Interviewer: What surface does the binder cover?

Designer: A patch of strands, loops and a little helix on a DUF4440 domain-containing protein from an unclassified Phenylobacterium. The binder is an antibody Fv, with heavy (HC) and light (LC) chains each numbered sequentially. Structures and changes in binding are all computed, with nothing measured in the lab.

Interviewer: The target is: MRMIAELALAAALTSAAPSSDTGASAASRLAAAYAEGLKSASLDTLNSAFAPDGSFFSRDENGRLRRQSFSAALPTWVDGPDPTVRFDVQRIENPTDQLASVTGRLRMATRCYQDQLLLMRLASGWRIVAKTTEQIPCTEALPPRD

The starting design is: VH: QVQLQESGPGLVKPSETLSLTCTVSGGSVNTIHADWGWIRQPPGKGLEWIGSIQASGTTYYNPSLKSRVTISVDTSKNQFSLKMNSMTAADTAVYYCARMHLNLGPPPDGSDIDDKYYWGQGTLVTVSS VL: QSALTQPPSVSGAPGQRVAISCTGSSANIGNLHNVHWYQQLPRTAPKLLIYGKNRRLSGVPDRFSGSQSGTSASLVITGLQPEDEADYFCQSFDYSELYLVFGTGTKVTVL

Where do they meet?

Designer: HC CDR3 reaches target Trp77, Met108 and Tyr113, the LC lies along the loop from Asp79 to Pro83, and both chains meet Thr110. Each step edits the parent, the best design so far.

Interviewer: The first step changes HC tyrosine 60 to methionine, in CDR2, and HC proline 108 to glutamate, in CDR3.

Designer: Predicted affinity falls. Met60 still rests on target Thr110, but Glu108 gives up proline's packing against Leu38, Trp77, Met108 and Tyr113, and the pose shifts. A charge probably suits that hydrophobic patch poorly, though neither edit is isolated.

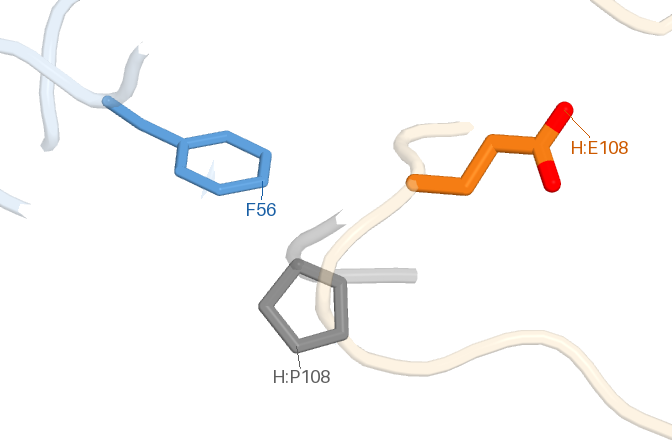
HC proline 108 to glutamate near target Phe56, with old side chains gray, new ones orange and target residues blue. The close-ups each come from a single predicted structure, whose polar contacts are dashed; a bond that most other predictions lack is treated as absent in the text.

Interviewer: What about HC leucine 102 to asparagine, in CDR3?

Designer: Predicted affinity holds about level. Leucine's packing on target Thr110 gives way to a glancing contact with Arg111. New hydrogen bonds elsewhere may compensate.

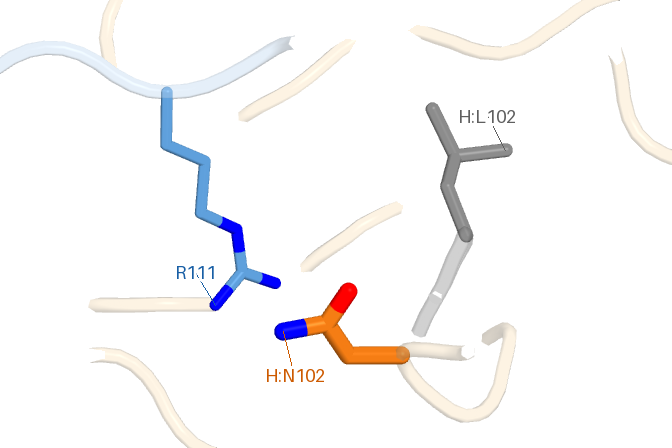
HC leucine 102 to asparagine, beside target Arg111.

Interviewer: And HC threonine 31 to histidine, glutamine 54 to tyrosine and glycine 110 to tyrosine, one per CDR?

Designer: That design is predicted to bind more weakly. His31 adds hydrogen bonds around target Glu61, but the tyrosines trade bonds to Thr110 and Arg66 for packing. The pose shifts and HC Pro108 loses hydrophobic contacts, perhaps from the combined bulk.

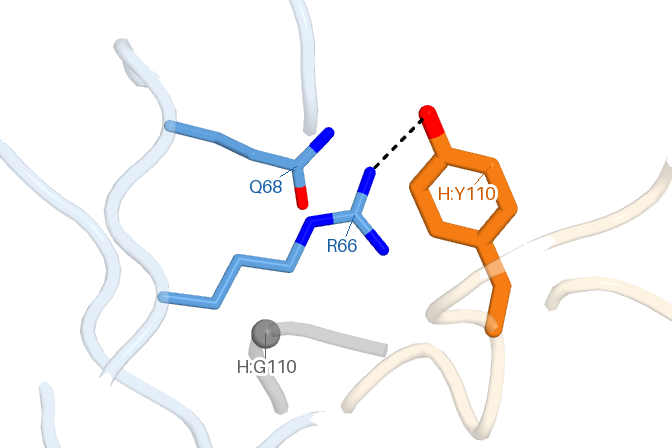
HC glycine 110 to tyrosine, with target Arg66 and Gln68.

Interviewer: LC leucine 98 to glycine, in CDR3?

Designer: It lowers predicted affinity. Leucine only brushes target Ala109, and glycine makes no lasting contact. Glycine's flexibility may also loosen the loop.

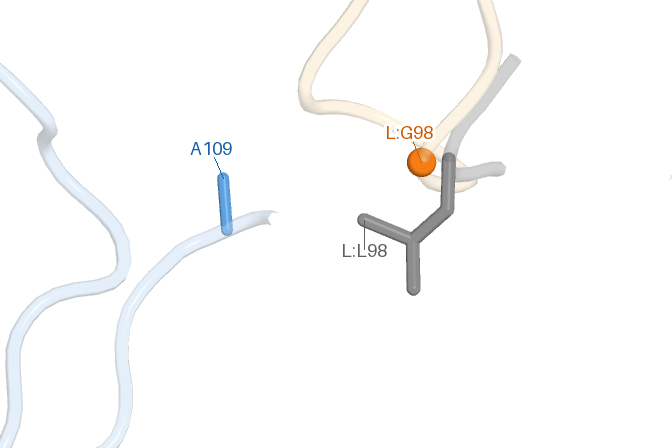
LC leucine 98 to glycine, near target Ala109.

Interviewer: How about HC glutamine 54 to asparagine with LC lysine 53 to valine, both in CDR2?

Designer: Predicted binding weakens. Asn54 keeps the hydrogen bond to target Thr110's backbone, while Val53 loses lysine's faint contact with Val78 and Asp79. HC His33 also loses a bond to Gln135. Either edit could be responsible.

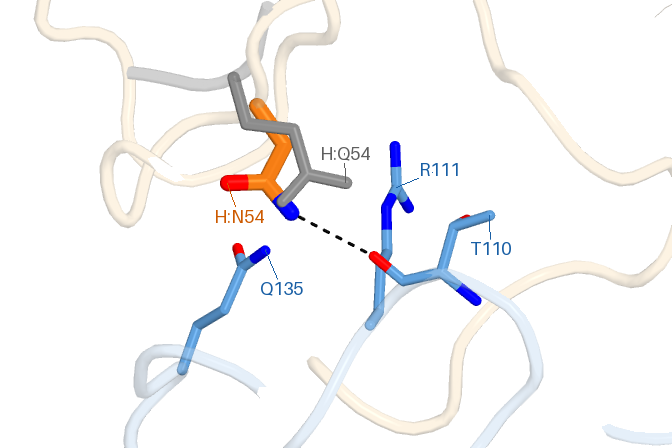
HC glutamine 54 to asparagine, with target Thr110, Arg111 and Gln135.

Interviewer: LC leucine 32 to tryptophan, in CDR1?

Designer: Predicted affinity is essentially unchanged. The larger side chain covers target Pro83 as well as Pro81, to no evident benefit. The starting design remains the parent.

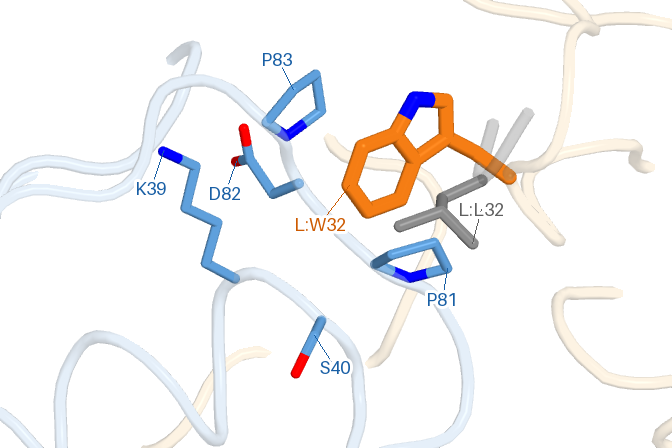
LC leucine 32 to tryptophan, by target Pro81 and Pro83.

Interviewer: Take HC glutamine 54 to lysine, HC glycine 105 to arginine in CDR3, and LC histidine 33 to alanine in CDR1.

Designer: Predicted affinity rises, and this becomes the parent. Where glycine hardly reaches the target, Arg105 hydrogen-bonds to the backbone of Leu38, Trp77 and Gly80, a natural role for a long donor. Lys54 bonds to and packs against Thr110, while Ala33 loses histidine's contact with Pro83. The pose shifts, bringing HC Ile32 onto Gln135 and Ile136. The credit cannot be divided.

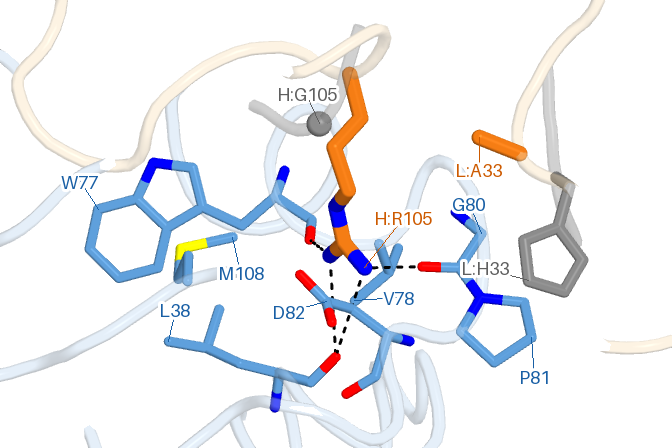
HC glycine 105 to arginine and LC histidine 33 to alanine, with target Leu38, Trp77 and Gly80.

Interviewer: What happens with HC isoleucine 32 to tyrosine, in CDR1?

Designer: It is predicted to bind more weakly. Isoleucine nestles against target Gln135, Ile136 and Pro137, whereas tyrosine only skims Arg59 and Gln135. The ring apparently fits less well.

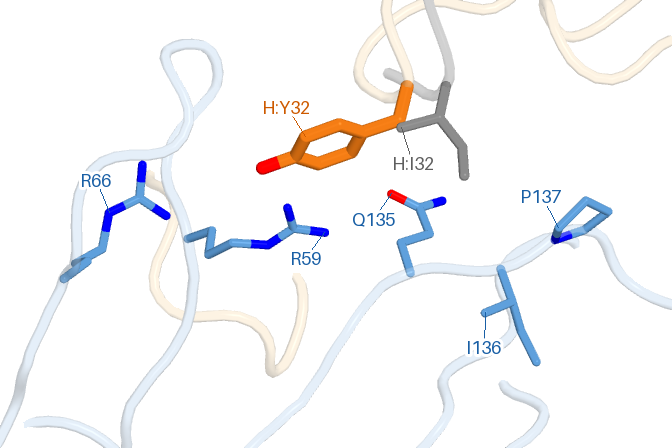
HC isoleucine 32 to tyrosine, with target Arg59, Gln135, Ile136 and Pro137.

Interviewer: HC serine 56 to threonine, in CDR2, with LC lysine 53 to glutamine?

Designer: Predicted affinity falls sharply. Thr56 packs more closely on target Pro137, but Gln53 loses lysine's hydrogen bond to the Asp79 backbone. Removing a positive charge beside that acid may hurt, though the pair leaves the cause open.

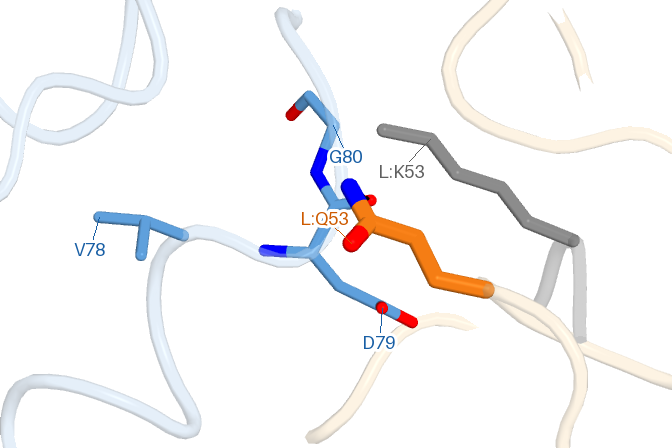
LC lysine 53 to glutamine, beside target Val78, Asp79 and Gly80.

Interviewer: HC glycine 110 to valine?

Designer: Predicted affinity drops. Like glycine, valine only grazes target Phe56, Arg66 and Gln68, and neighbouring HC Pro108 and Asp109 lose backbone hydrogen bonds to Lys131 and Ser58. The loop may need glycine's flexibility.

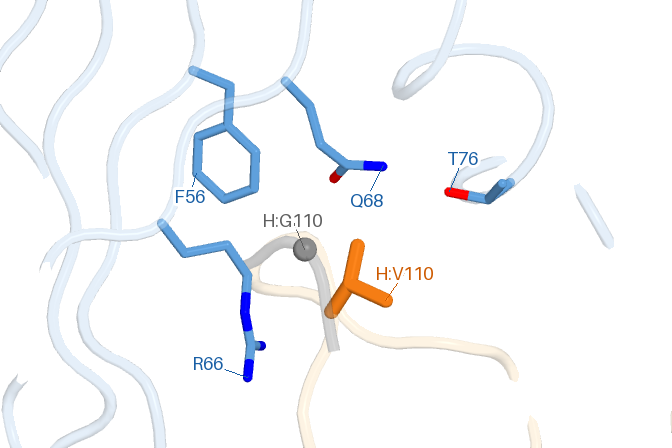
HC glycine 110 to valine, with target Phe56, Arg66, Gln68 and Thr76.

Interviewer: And HC isoleucine 32 to valine, with two CDR3 edits, HC asparagine 103 to threonine and LC serine 96 to aspartate?

Designer: Together they are predicted to bind more weakly. Val32 keeps its packing and adds a backbone bond to target Gln135. Thr103 still bonds to Thr110 but packs on Ala109 instead of Arg111, and Asp96 forms a salt bridge with Arg145. LC Tyr95 and Leu98 lose some packing, but the contacts offer no clear explanation.

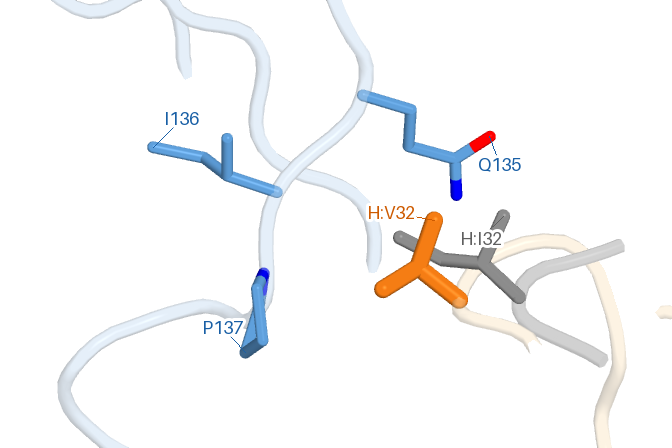
HC isoleucine 32 to valine, against target Gln135, Ile136 and Pro137.

Interviewer: HC alanine 34 to tyrosine, in CDR1?

Designer: This is predicted to bind more tightly and becomes the parent. Neither residue holds a steady target contact here, and HC Lys54 even loses a bond to Thr110, so the contacts leave the gain unexplained.

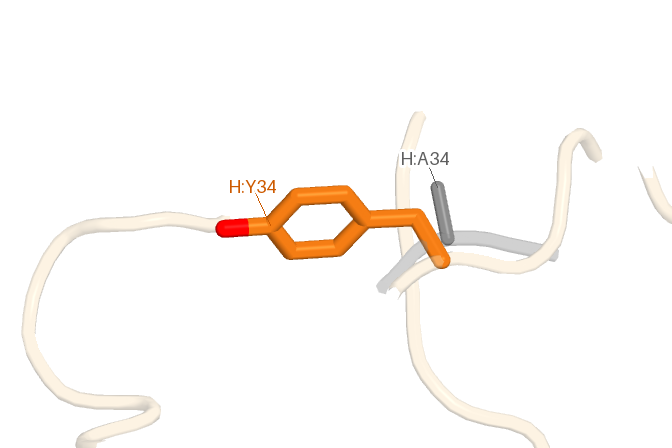
HC alanine 34 to tyrosine, with no target residue close enough to draw.

Interviewer: LC arginine 55 to asparagine, in CDR2?

Designer: Predicted affinity stays about the same, so the parent stands. Arginine by now only brushes target Thr76. Asparagine hydrogen-bonds to Asp79, which alone seems insufficient.

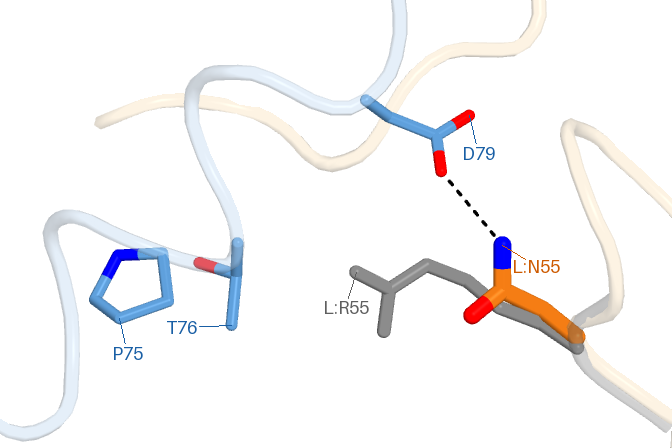
LC arginine 55 to asparagine, with target Thr76 and Asp79.

Interviewer: What about LC alanine 33 to histidine together with LC arginine 55 to asparagine?

Designer: Predicted affinity rises, and both carry forward. Unlike alanine, the restored histidine reaches the target, packing on Gly80, while Asn55 bonds to Asp79. HC Arg105 trades its bonds to Leu38 and Trp77 for packing on Gly80, and HC Lys54 and Asn103 gain bonds to Thr110's backbone. Since Asn55 alone changes little, histidine appears to make the difference, possibly in partnership with it.

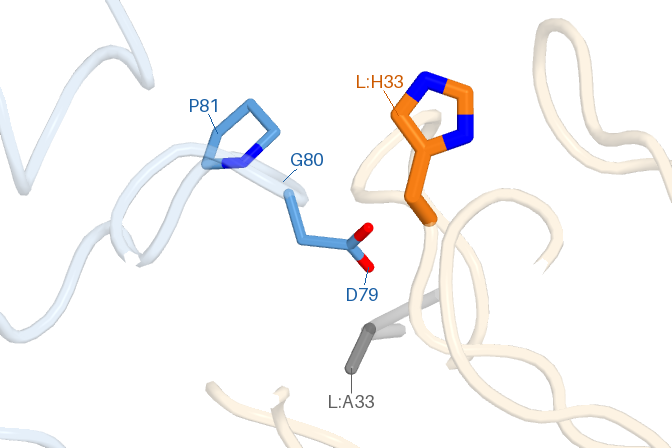
LC alanine 33 to histidine, with target Asp79, Gly80 and Pro81.

Interviewer: HC tyrosine 34 to lysine, HC lysine 54 to serine and, in CDR2, LC glycine 52 to lysine?

Designer: Predicted affinity falls steeply. In this parent, Tyr34 hydrogen-bonds to target Glu61, Lys54 holds Thr110 and Gly52 lightly touches Asp79. None of their replacements keeps a steady contact, and HC Ile32 comes off Gln135 and Ile136. The damage may well be shared.

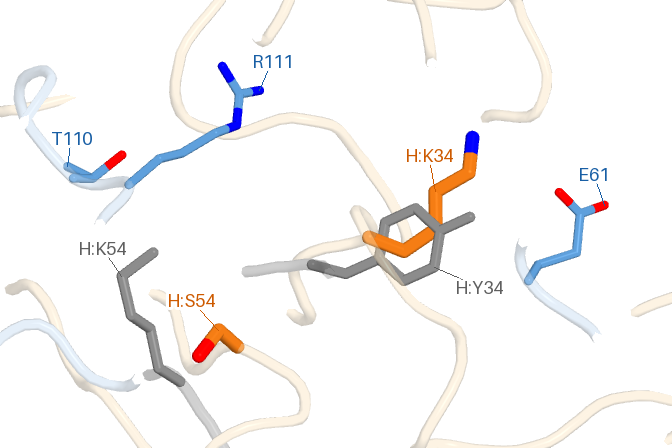
HC lysine 54 to serine and tyrosine 34 to lysine, with target Glu61, Thr110 and Arg111.

Interviewer: Which design is best overall?

Designer: The one carrying HC Tyr34, Lys54 and Arg105 with LC Asn55. It is predicted to bind far more tightly than the start, with a confidently modelled interface.

Its sequence is: VH: QVQLQESGPGLVKPSETLSLTCTVSGGSVNTIHYDWGWIRQPPGKGLEWIGSIKASGTTYYNPSLKSRVTISVDTSKNQFSLKMNSMTAADTAVYYCARMHLNLRPPPDGSDIDDKYYWGQGTLVTVSS VL: QSALTQPPSVSGAPGQRVAISCTGSSANIGNLHNVHWYQQLPRTAPKLLIYGKNNRLSGVPDRFSGSQSGTSASLVITGLQPEDEADYFCQSFDYSELYLVFGTGTKVTVL

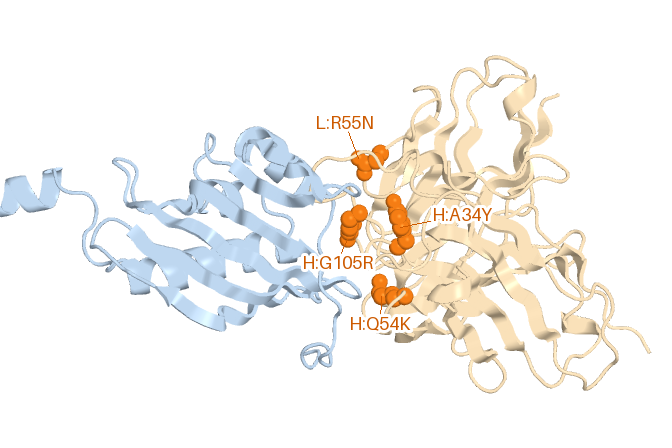
The final complex, target pale blue and binder pale orange, with side chains that differ from the start as orange spheres.

Interviewer: So what does this target want?

Designer: The predictions favor hydrogen-bond donors around target Thr110, from HC Lys54 and Asn103, and along Asp79 to Pro81, from HC Arg105 and LC Asn55, with LC Lys53 and His33 alongside. They favor nonpolar packing from HC Pro108 on Trp77 and Tyr113, HC Ile32 on Gln135 to Pro137, and LC Leu98 on Ala109, plus tyrosine at HC 34, near Glu61.

They argue against tyrosine at HC 32, replacing HC Gly110 with valine and stripping away LC Leu98's side chain. Less certainly, because those edits come in groups, they disfavor a negative charge at HC 108, short side chains at HC 54 and losing LC Lys53.